# Designing a minibinder against an ASCH domain protein from Staphylococcus auricularis

An exposed β-strand offers backbone hydrogen bonds that almost any other strand could make, so a binder must get its specificity from the side chains around them. That was the problem posed by this ASCH domain-containing protein from Staphylococcus auricularis. The site combined a C-terminal strand of mixed polar and hydrophobic residues with a neighbouring helix end and loop.

Target sequence: MELQQLIGPTDSVILLSLQEPYFNKILSGEKHYEYRKRFKKHSTKALIYISKTQKQVVGMIQFGQPVIDRVDEIAAIAERDQPGHYDAIKSYLGEAKQGYAIPVEAVYLFELVTLAELKRQDPSFSVPQSYRGIQPSDPIWELVRHLEVKQRVISDDC

Starting minibinder, 72 residues: QETPAQLAKRLLKEIEAANGVKMDPLRPPRVRVLDDRTVNVRIPLKGNRGAVLFAFHREGERWVHVKTSLVR

Computed backbone of the complex, before any changes:
């Protein structure tokens, strides 16, 4: 199964920076939400760049419809998801009027794509501070679209 | 034929009874497909009790339970 088979013509696709420990908890199933101060207001498919350590694109997360609410409500979601995380998430969101709790619906792992490979494909490529949109015409798309999915993590709701 | 998730939920009911624990209604099971013959199912427990991880191997057309672990 190739990555492009997972992306429909109307899907919102982003490139998202995420640190390795948080990605590993999403992959194991321990962490069901990502938390951000700002995010898309609808479901997205996120190519994951592991910042700081690996410096590689490693996979894709299917995110569902974000919960957008006051900081205390988002921190409460975090506490239910990962007991003991209320204060950390509340502190991260700080004085913001609202935050985003973004549900993880699926994770797909594929062949790793290094930062060097990304920059060779697109010399103007820069690592996003948080995330940015990817268009079908983006040069990096030609690099990733044919990558084979090696593993997947899915929710069983049906 | 039961899926790995269906098998895991059925096996969990025995653990719930024996240990006084319950499946978390708010955090869905996660099914990790490692390859065409290897699947793990993680089912969160209600409260701050961690999760149960079930490992299955495919043998023919059936999924065979090979391991149960209590995890974070």
């Amino acid at each position: 199964m190739e990555l492009q088979q997972l992306i429909g013509p109307t899907d919102s696709v982003i490139l998202l920076s995420l640190q390795e420990p948080y990605f590993n908890k999403i992959l194991s199933g321990e962490k069901h939400y990502e938390y951000r101060k700002r995010f898309k207001k609808h479901s997205t498919k996120a190519l994951i760049y592991i910042s700081k350590t690996q410096k590689q694109v490693v996979g894709m997360i299917q995110f569902g419809q974000p919960v957008i609410d006051r900081v205390d409500e988002i921190a409460a979601i975090a506490e239910r998801d990962q007991p003991g995380h209320y204060d950390a998430i509340k502190s991260y969101l700080g004085e913001a009027k609202q935050g985003y709790a973004i549900p993880v619906e699926a994770v797909y792992l594929f062949e790793l794509v290094t930062l060097a490979e990304l920059k060779r494909q697109d010399p103007s490529f820069s690592v996003p501070q948080s995330y940015r949109g990817i268009q079908p015409s983006d040069p990096i798309w030609e690099l990733v679209r044919h990558l084979e999915v090696k593993q997947r993590v899915i929710s069983d709701d049906c | 034929q039961e899926t790995p998730a269906q098998l895991a939920k059925r096996l969990l009911k025995e653990i719930e009874a024996a240990n006084g624990v319950k499946m978390d209604p708010l955090r869905p099971p996660r099914v990790r497909v490692l390859d065409d013959r290897t699947v793990n199912v993680r089912i969160p427990l209600k409260g701050n009790r961690g999760a149960v991880l079930f490992a299955f191997h495919r043998e023919g057309e059936r999924w065979v339970h090979v391991k149960t672990s209590l995890v974070r």

All structures were computed and nothing was measured, with each gain or loss reflecting how a structure prediction model scored the interface.

In the starting model, the binder's first strand ran antiparallel to the target's, with binder P29, V31 and V33 hydrogen bonded, backbone to backbone, to target D156, I154 and R152. Binder R30 and R32 lay against target V153, binder R42 reached target G29 and E30, and binder K9 formed a salt bridge with target D156. Each variant was made from the best design so far and compared with it, and all changes were in the binder.

## 1. P29L

P29L ranked far better than the start and was carried forward. At the beginning of the first strand, proline had made a backbone hydrogen bond to target D156, whereas leucine packed against that residue. Binder V31 also gained contact with target I154, while binder R30 lost its packing against target S155. Proline restricts the backbone and has no amide hydrogen, so removing it may have let the strand settle more comfortably.

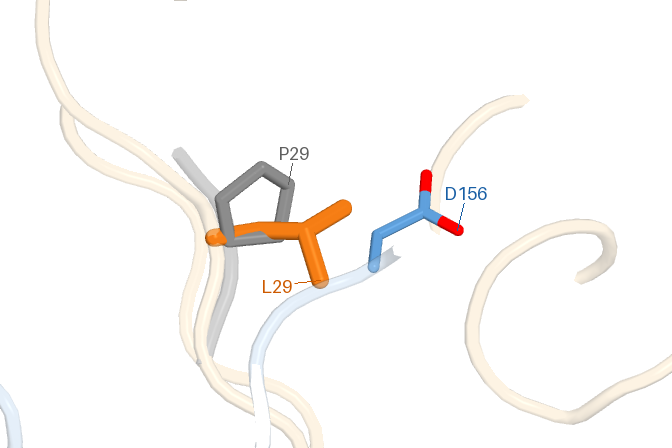
P29L beside target D156, with the old side chain in gray, the new one in orange and the target in blue. Throughout, dashed lines are the polar contacts of just the one model drawn; only those that persist from model to model count as bonds in the text.

## 2. A5V/L26F/R32F

A5V/L26F/R32F brought a predicted gain, and all three changes were kept. On the first strand, R32 had touched target L27 and V153 and hydrogen bonded to Q151; the phenylalanine lay against target S28 and V153. V5, in the helix, only grazed target D156, loop residue F26 had no lasting contact, and binder R27 lost its hydrogen bond to target D81. An aromatic ring against valine is a plausible source of the gain, but no variant isolated it.

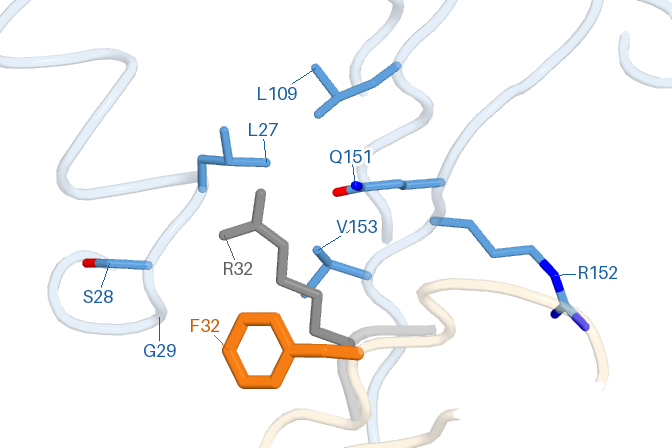
R32F among target residues including L27, S28, Q151 and V153.

## 3. V31W/V33Y

V31W/V33Y scored far below the best design so far. The valines had paired with target I154 and R152 through the backbone and packed against them too. The variant could not be placed reliably, so its contacts were unknown. Valine favors strand geometry, and two bulky rings may have crowded the pairing.

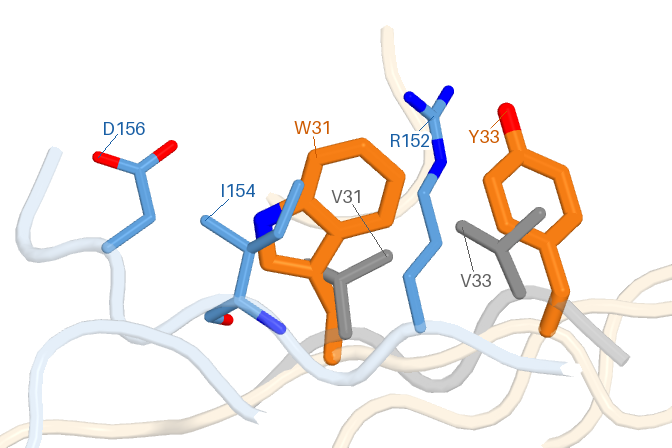
V31W/V33Y with target R152, I154 and D156.

## 4. R30F/S69E

R30F/S69E was inferior by the score. Phenylalanine spread over target G29, H32, V153 and S155, but could not replace the arginine's hydrogen bond to the backbone of target V104. Binder K9 lost its salt bridge, and binder R27 and P28 each lost an interaction with target H32. Wider packing may not have repaid those losses, although S69E, away from the interface on the fourth strand, could also have contributed.

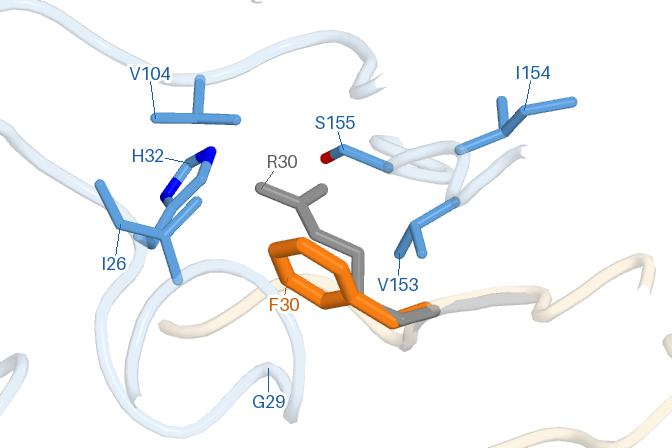
R30F near target G29, H32, V104, V153 and S155.

## 5. R30F/F32P

A large predicted loss followed R30F/F32P. Binder R30 and F32 had both rested on target V153, and the model found no convincing arrangement for their replacements. Proline in the middle of the pairing strand probably distorted it, in addition to any cost of losing the hydrogen bond donor at position 30.

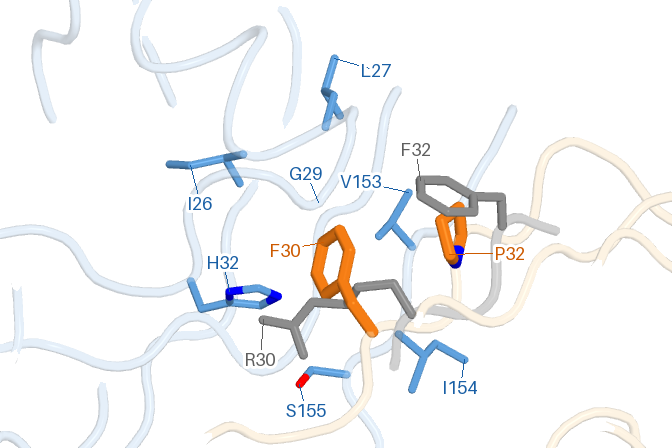
R30F/F32P with target residues including L27, G29, H32 and V153.

## 6. M23K

M23K left the ranking essentially unchanged and was not kept. Neither methionine nor lysine at this loop position touched the target consistently, which probably explains why the added charge mattered so little.

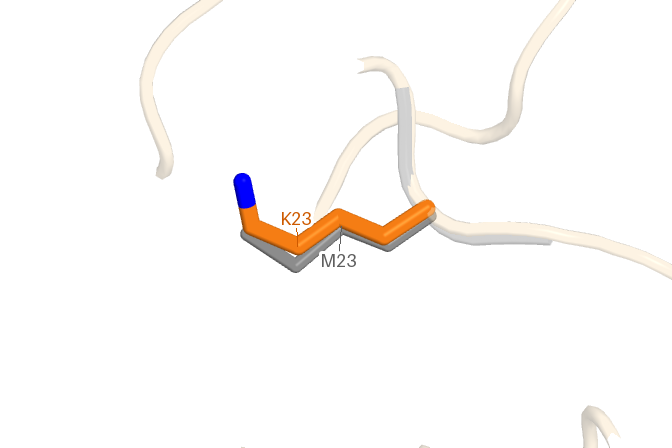
M23K, with no target residue near enough to draw.

## 7. P28L/L29Y/F32E

P28L/L29Y/F32E was expected to reduce affinity sharply. Binder P28, just before the first strand, had engaged target H32, while L29 touched target D156 and F32 covered target S28 and V153. No dependable complex emerged afterwards. A carboxylate would be a poor partner for V153, but the loosened loop or the larger residue at 29 could share the blame.

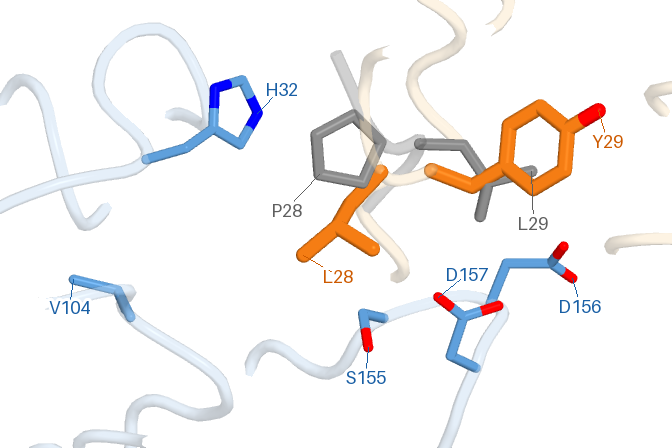
P28L and L29Y laid onto the earlier design's pose, near target H32, S155, D156 and D157.

## 8. A18K/L29P/F32E

A18K/L29P/F32E ranked far worse, and its placement on the target was uncertain. Helix residue A18 had made no regular contact, so suspicion falls on the strand. There, proline returned opposite target D156, and a charged side chain replaced the ring that had covered target V153.

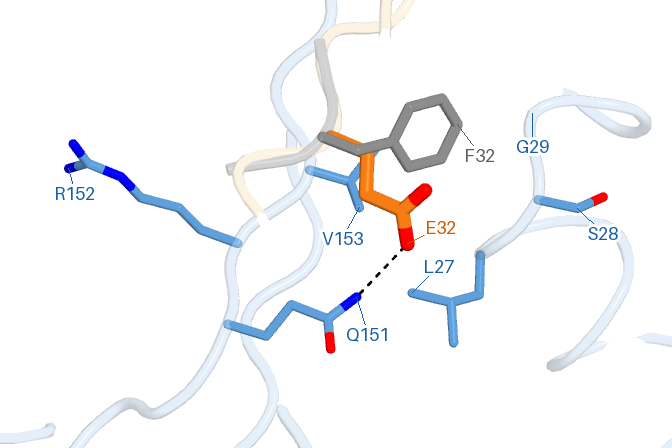
F32E with target residues including L27, S28, Q151 and V153.

## 9. R42N

R42N alone produced a large predicted loss. From the second strand, arginine had hydrogen bonded to the backbone of target G29 and packed against G29 and E30. Asparagine merely brushed target S28. Other contacts shifted as well, with binder R30 moving its hydrogen bond from target V104 to I26. Carbonyls near a helix end suit a long, positively charged donor, and asparagine was probably too short to substitute.

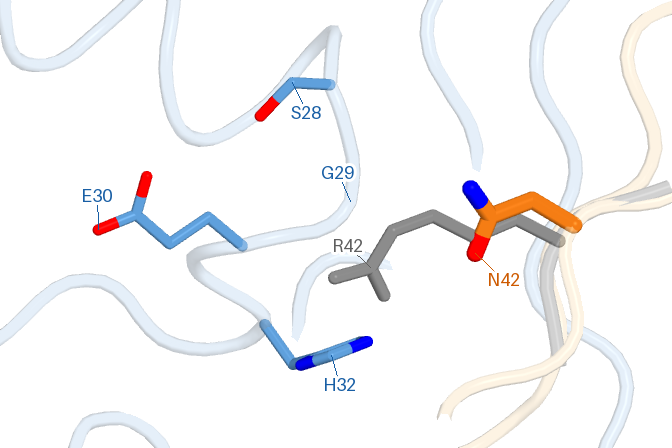
R42N beside target S28, G29, E30 and H32.

## 10. R27H/V31M

R27H/V31M was markedly inferior by the score. In the loop, histidine kept contact with target H32 but exchanged target D81 for R80, giving up a potentially favorable charge pairing. Methionine preserved the backbone bond to target I154 without the valine's packing. The salt bridge from binder K9 and the hydrogen bond from binder P28 also disappeared. Either change could have been responsible.

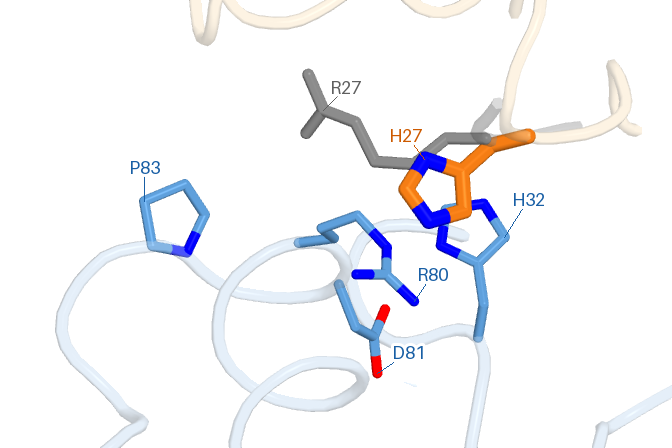
R27H with target H32, R80, D81 and P83.

## 11. N19K/L29P

N19K/L29P scored far below the best design so far. The contacts did not explain this: helix position 19 stayed off the target, and proline touched target D156 just as leucine had. A backbone penalty from proline would agree with the first variant, though N19K was not tested separately.

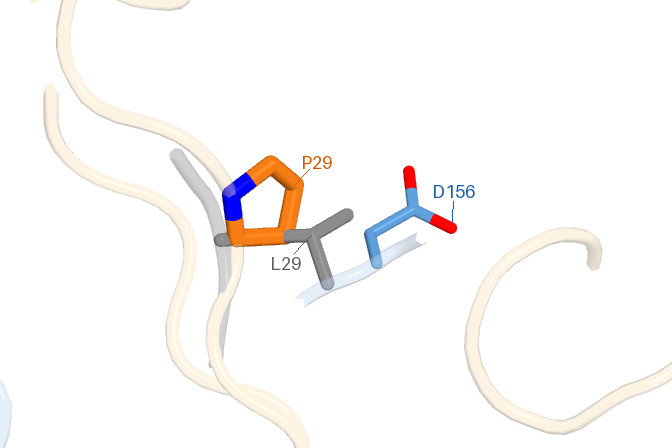
L29P next to target D156.

## 12. R30W/K46E

R30W/K46E was expected to enhance affinity and became the best design so far. Arginine had hydrogen bonded to target V104 and touched V153. Tryptophan bonded to the backbone of target I26 and packed against G29, H32, V104, V153 and S155. Binder L29 traded packing for a backbone bond with target D156, while binder K9 left its salt bridge for contact with target C158.

Unlike phenylalanine, tryptophan combines a broad ring with an NH donor, which may be why it suited this spot. Loop position 46 made no persistent contact, but an indirect contribution from its charge reversal could not be excluded.

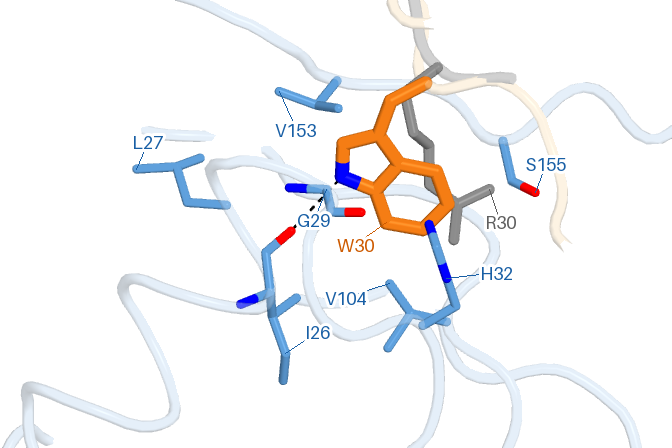
R30W among target residues including I26, G29, H32, V104, V153 and S155.

## 13. R42L

With R42L, the design ranked far worse. Leucine only skimmed target S28 and G29, and its side chain could not make the arginine's hydrogen bond to G29. Since both a polar and a hydrophobic replacement fared badly, this position seemed to need reach and a donor together, and perhaps positive charge.

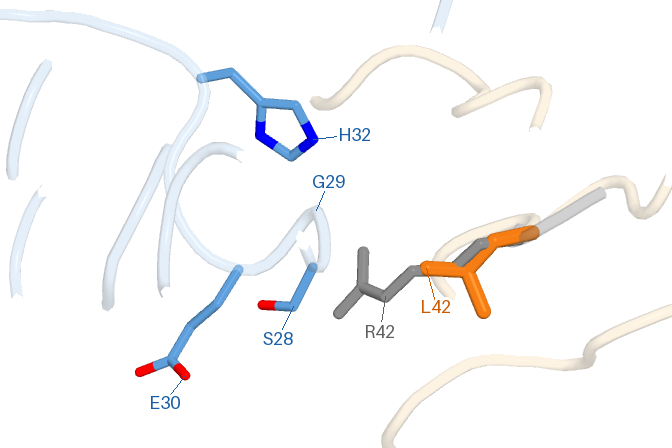
R42L beside target S28, G29, E30 and H32.

## 14. V5A/L29P/W30R

V5A/L29P/W30R, which restored three starting residues, gave a predicted loss. Alanine hardly reached target D156, while proline kept the backbone bond there. Arginine hydrogen bonded to target I26 and V104 but lacked the tryptophan's packing against G29 and V104. Binder K9 regained its salt bridge, so added polar contacts apparently did not make up for reduced packing, the return of proline, or both.

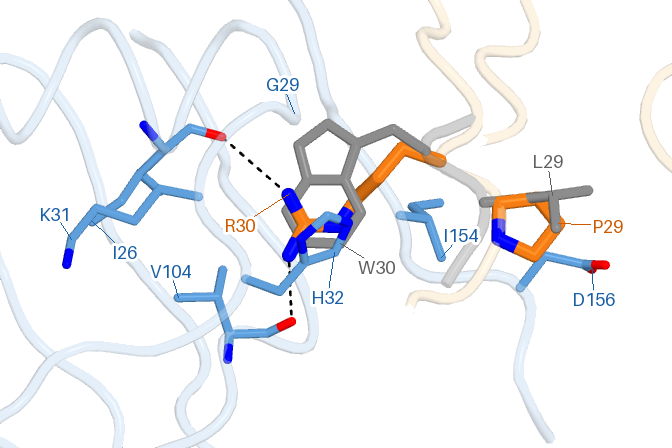
W30R and L29P with target residues including I26, G29, H32, V104 and D156.

## 15. K9W/P28A/W30H

The score fell steeply for K9W/P28A/W30H. Binder K9 had touched target C158, P28 had rested against target H32 and D157, and W30 had bridged the target's helix end and strand. The new complex was too uncertain to interpret. Histidine can donate a hydrogen bond but covers less surface than tryptophan, which is one possible cause among three changes.

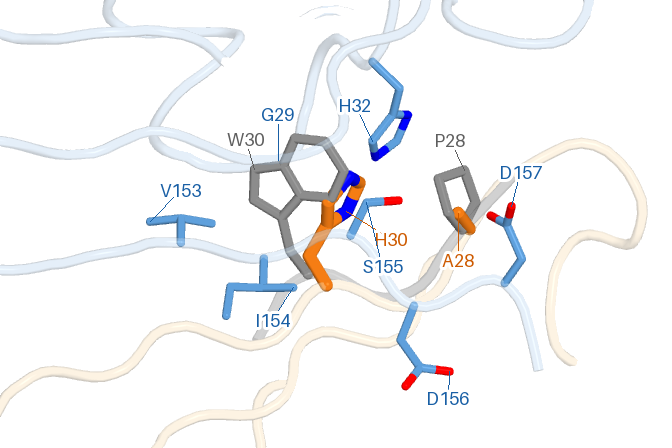
W30H and P28A laid onto the earlier design's pose, near target G29, H32, V153 and D157.

## 16. L29G

L29G scored about level with the best design so far, and leucine stayed. Glycine retained the backbone bond to target D156, and binder K9 returned from target C158 to its salt bridge with D156. With the side chain dispensable in this background, the earlier gain from P29L probably owed more to removing proline than to adding leucine.

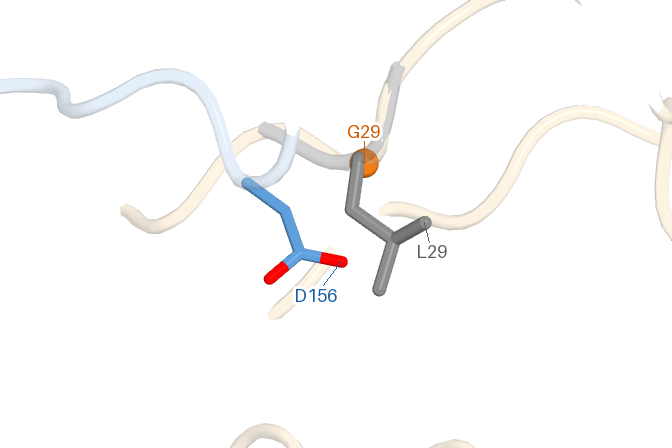
L29G next to target D156.

## 17. P28H/F32Y/V33S

P28H/F32Y/V33S led to a large predicted loss. Histidine left target H32 and hydrogen bonded to S155, tyrosine bonded to the backbone of target L27, S28 and G29, and serine maintained the pairing with target R152. These contacts did not account for the drop. Possibly the loop lost rigidity, serine weakened the strand, or burying new polar groups cost more than their bonds returned.

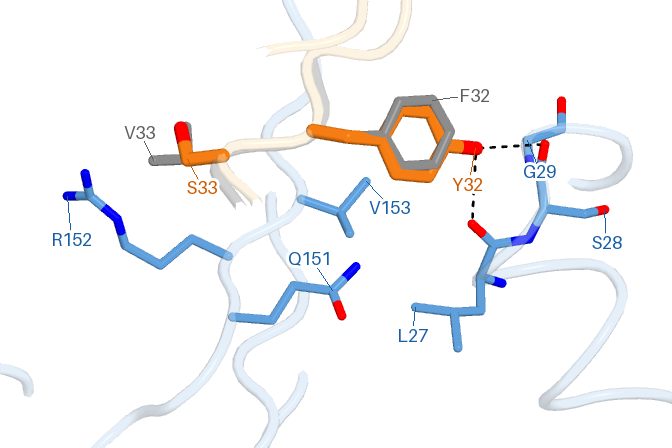
F32Y and V33S with target residues including L27, S28, G29, R152 and V153.

## 18. L29R/W30E/N48D

L29R/W30E/N48D ranked far worse, with no trustworthy binding geometry. Binder L29 had paired with target D156 through its backbone, and loop residue N48 had scarcely met target P83. W30E is therefore the likeliest cause, since glutamate offers neither a ring nor a donor for the target's I26 carbonyl, but it was not tested alone.

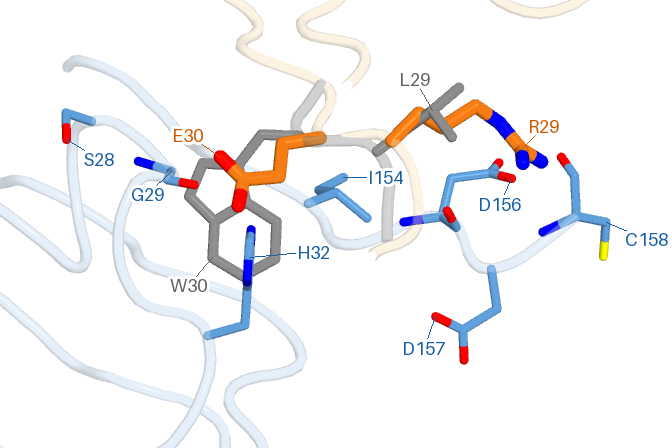
W30E and L29R laid onto the earlier design's pose, near target G29, H32, I154 and D156.

## The final design and what this target wants

The best design overall was variant 12, which carried A5V/L26F/P29L/R30W/R32F/K46E. It ranked far better than the start, and its interface was predicted with confidence.

Final sequence: QETPVQLAKRLLKEIEAANGVKMDPFRPLWVFVLDDRTVNVRIPLEGNRGAVLFAFHREGERWVHVKTSLVR

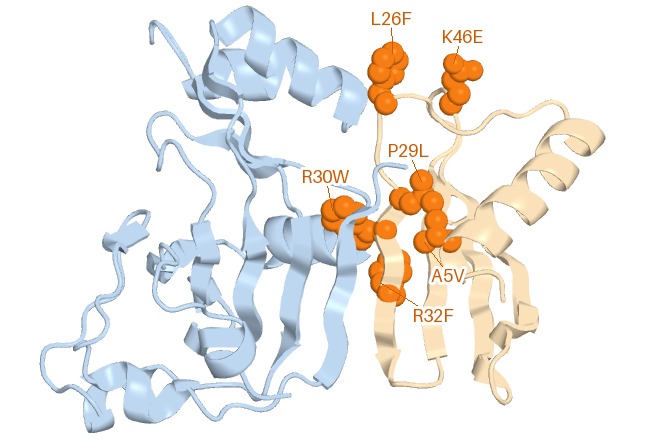
The whole final complex, with the target in pale blue, the binder in pale orange and the side chains that differ from the start as orange spheres.

The predictions favored a binder strand whose positions 29, 31 and 33 paired with the backbone of target D156, I154 and R152. Leucine or glycine served at 29, and the best designs kept valine at 31 and 33. Between them, the preferred combination was tryptophan at 30, packing broadly while donating a hydrogen bond to target I26, and phenylalanine at 32 against target S28 and V153, although each arrived with other changes. Binder R42, reaching the backbone of target G29, was the most clearly supported side-chain requirement. Binder R27 and P28 completed the interface around target H32.

The predictions argued against proline in the pairing strand and shorter side chains at 42. Less directly, they disfavored glutamate at 30 or 32, bulky replacements for the valines, and changes at 27 or 28. Extra hydrogen bonds or salt bridges alone were no reliable sign of a predicted gain.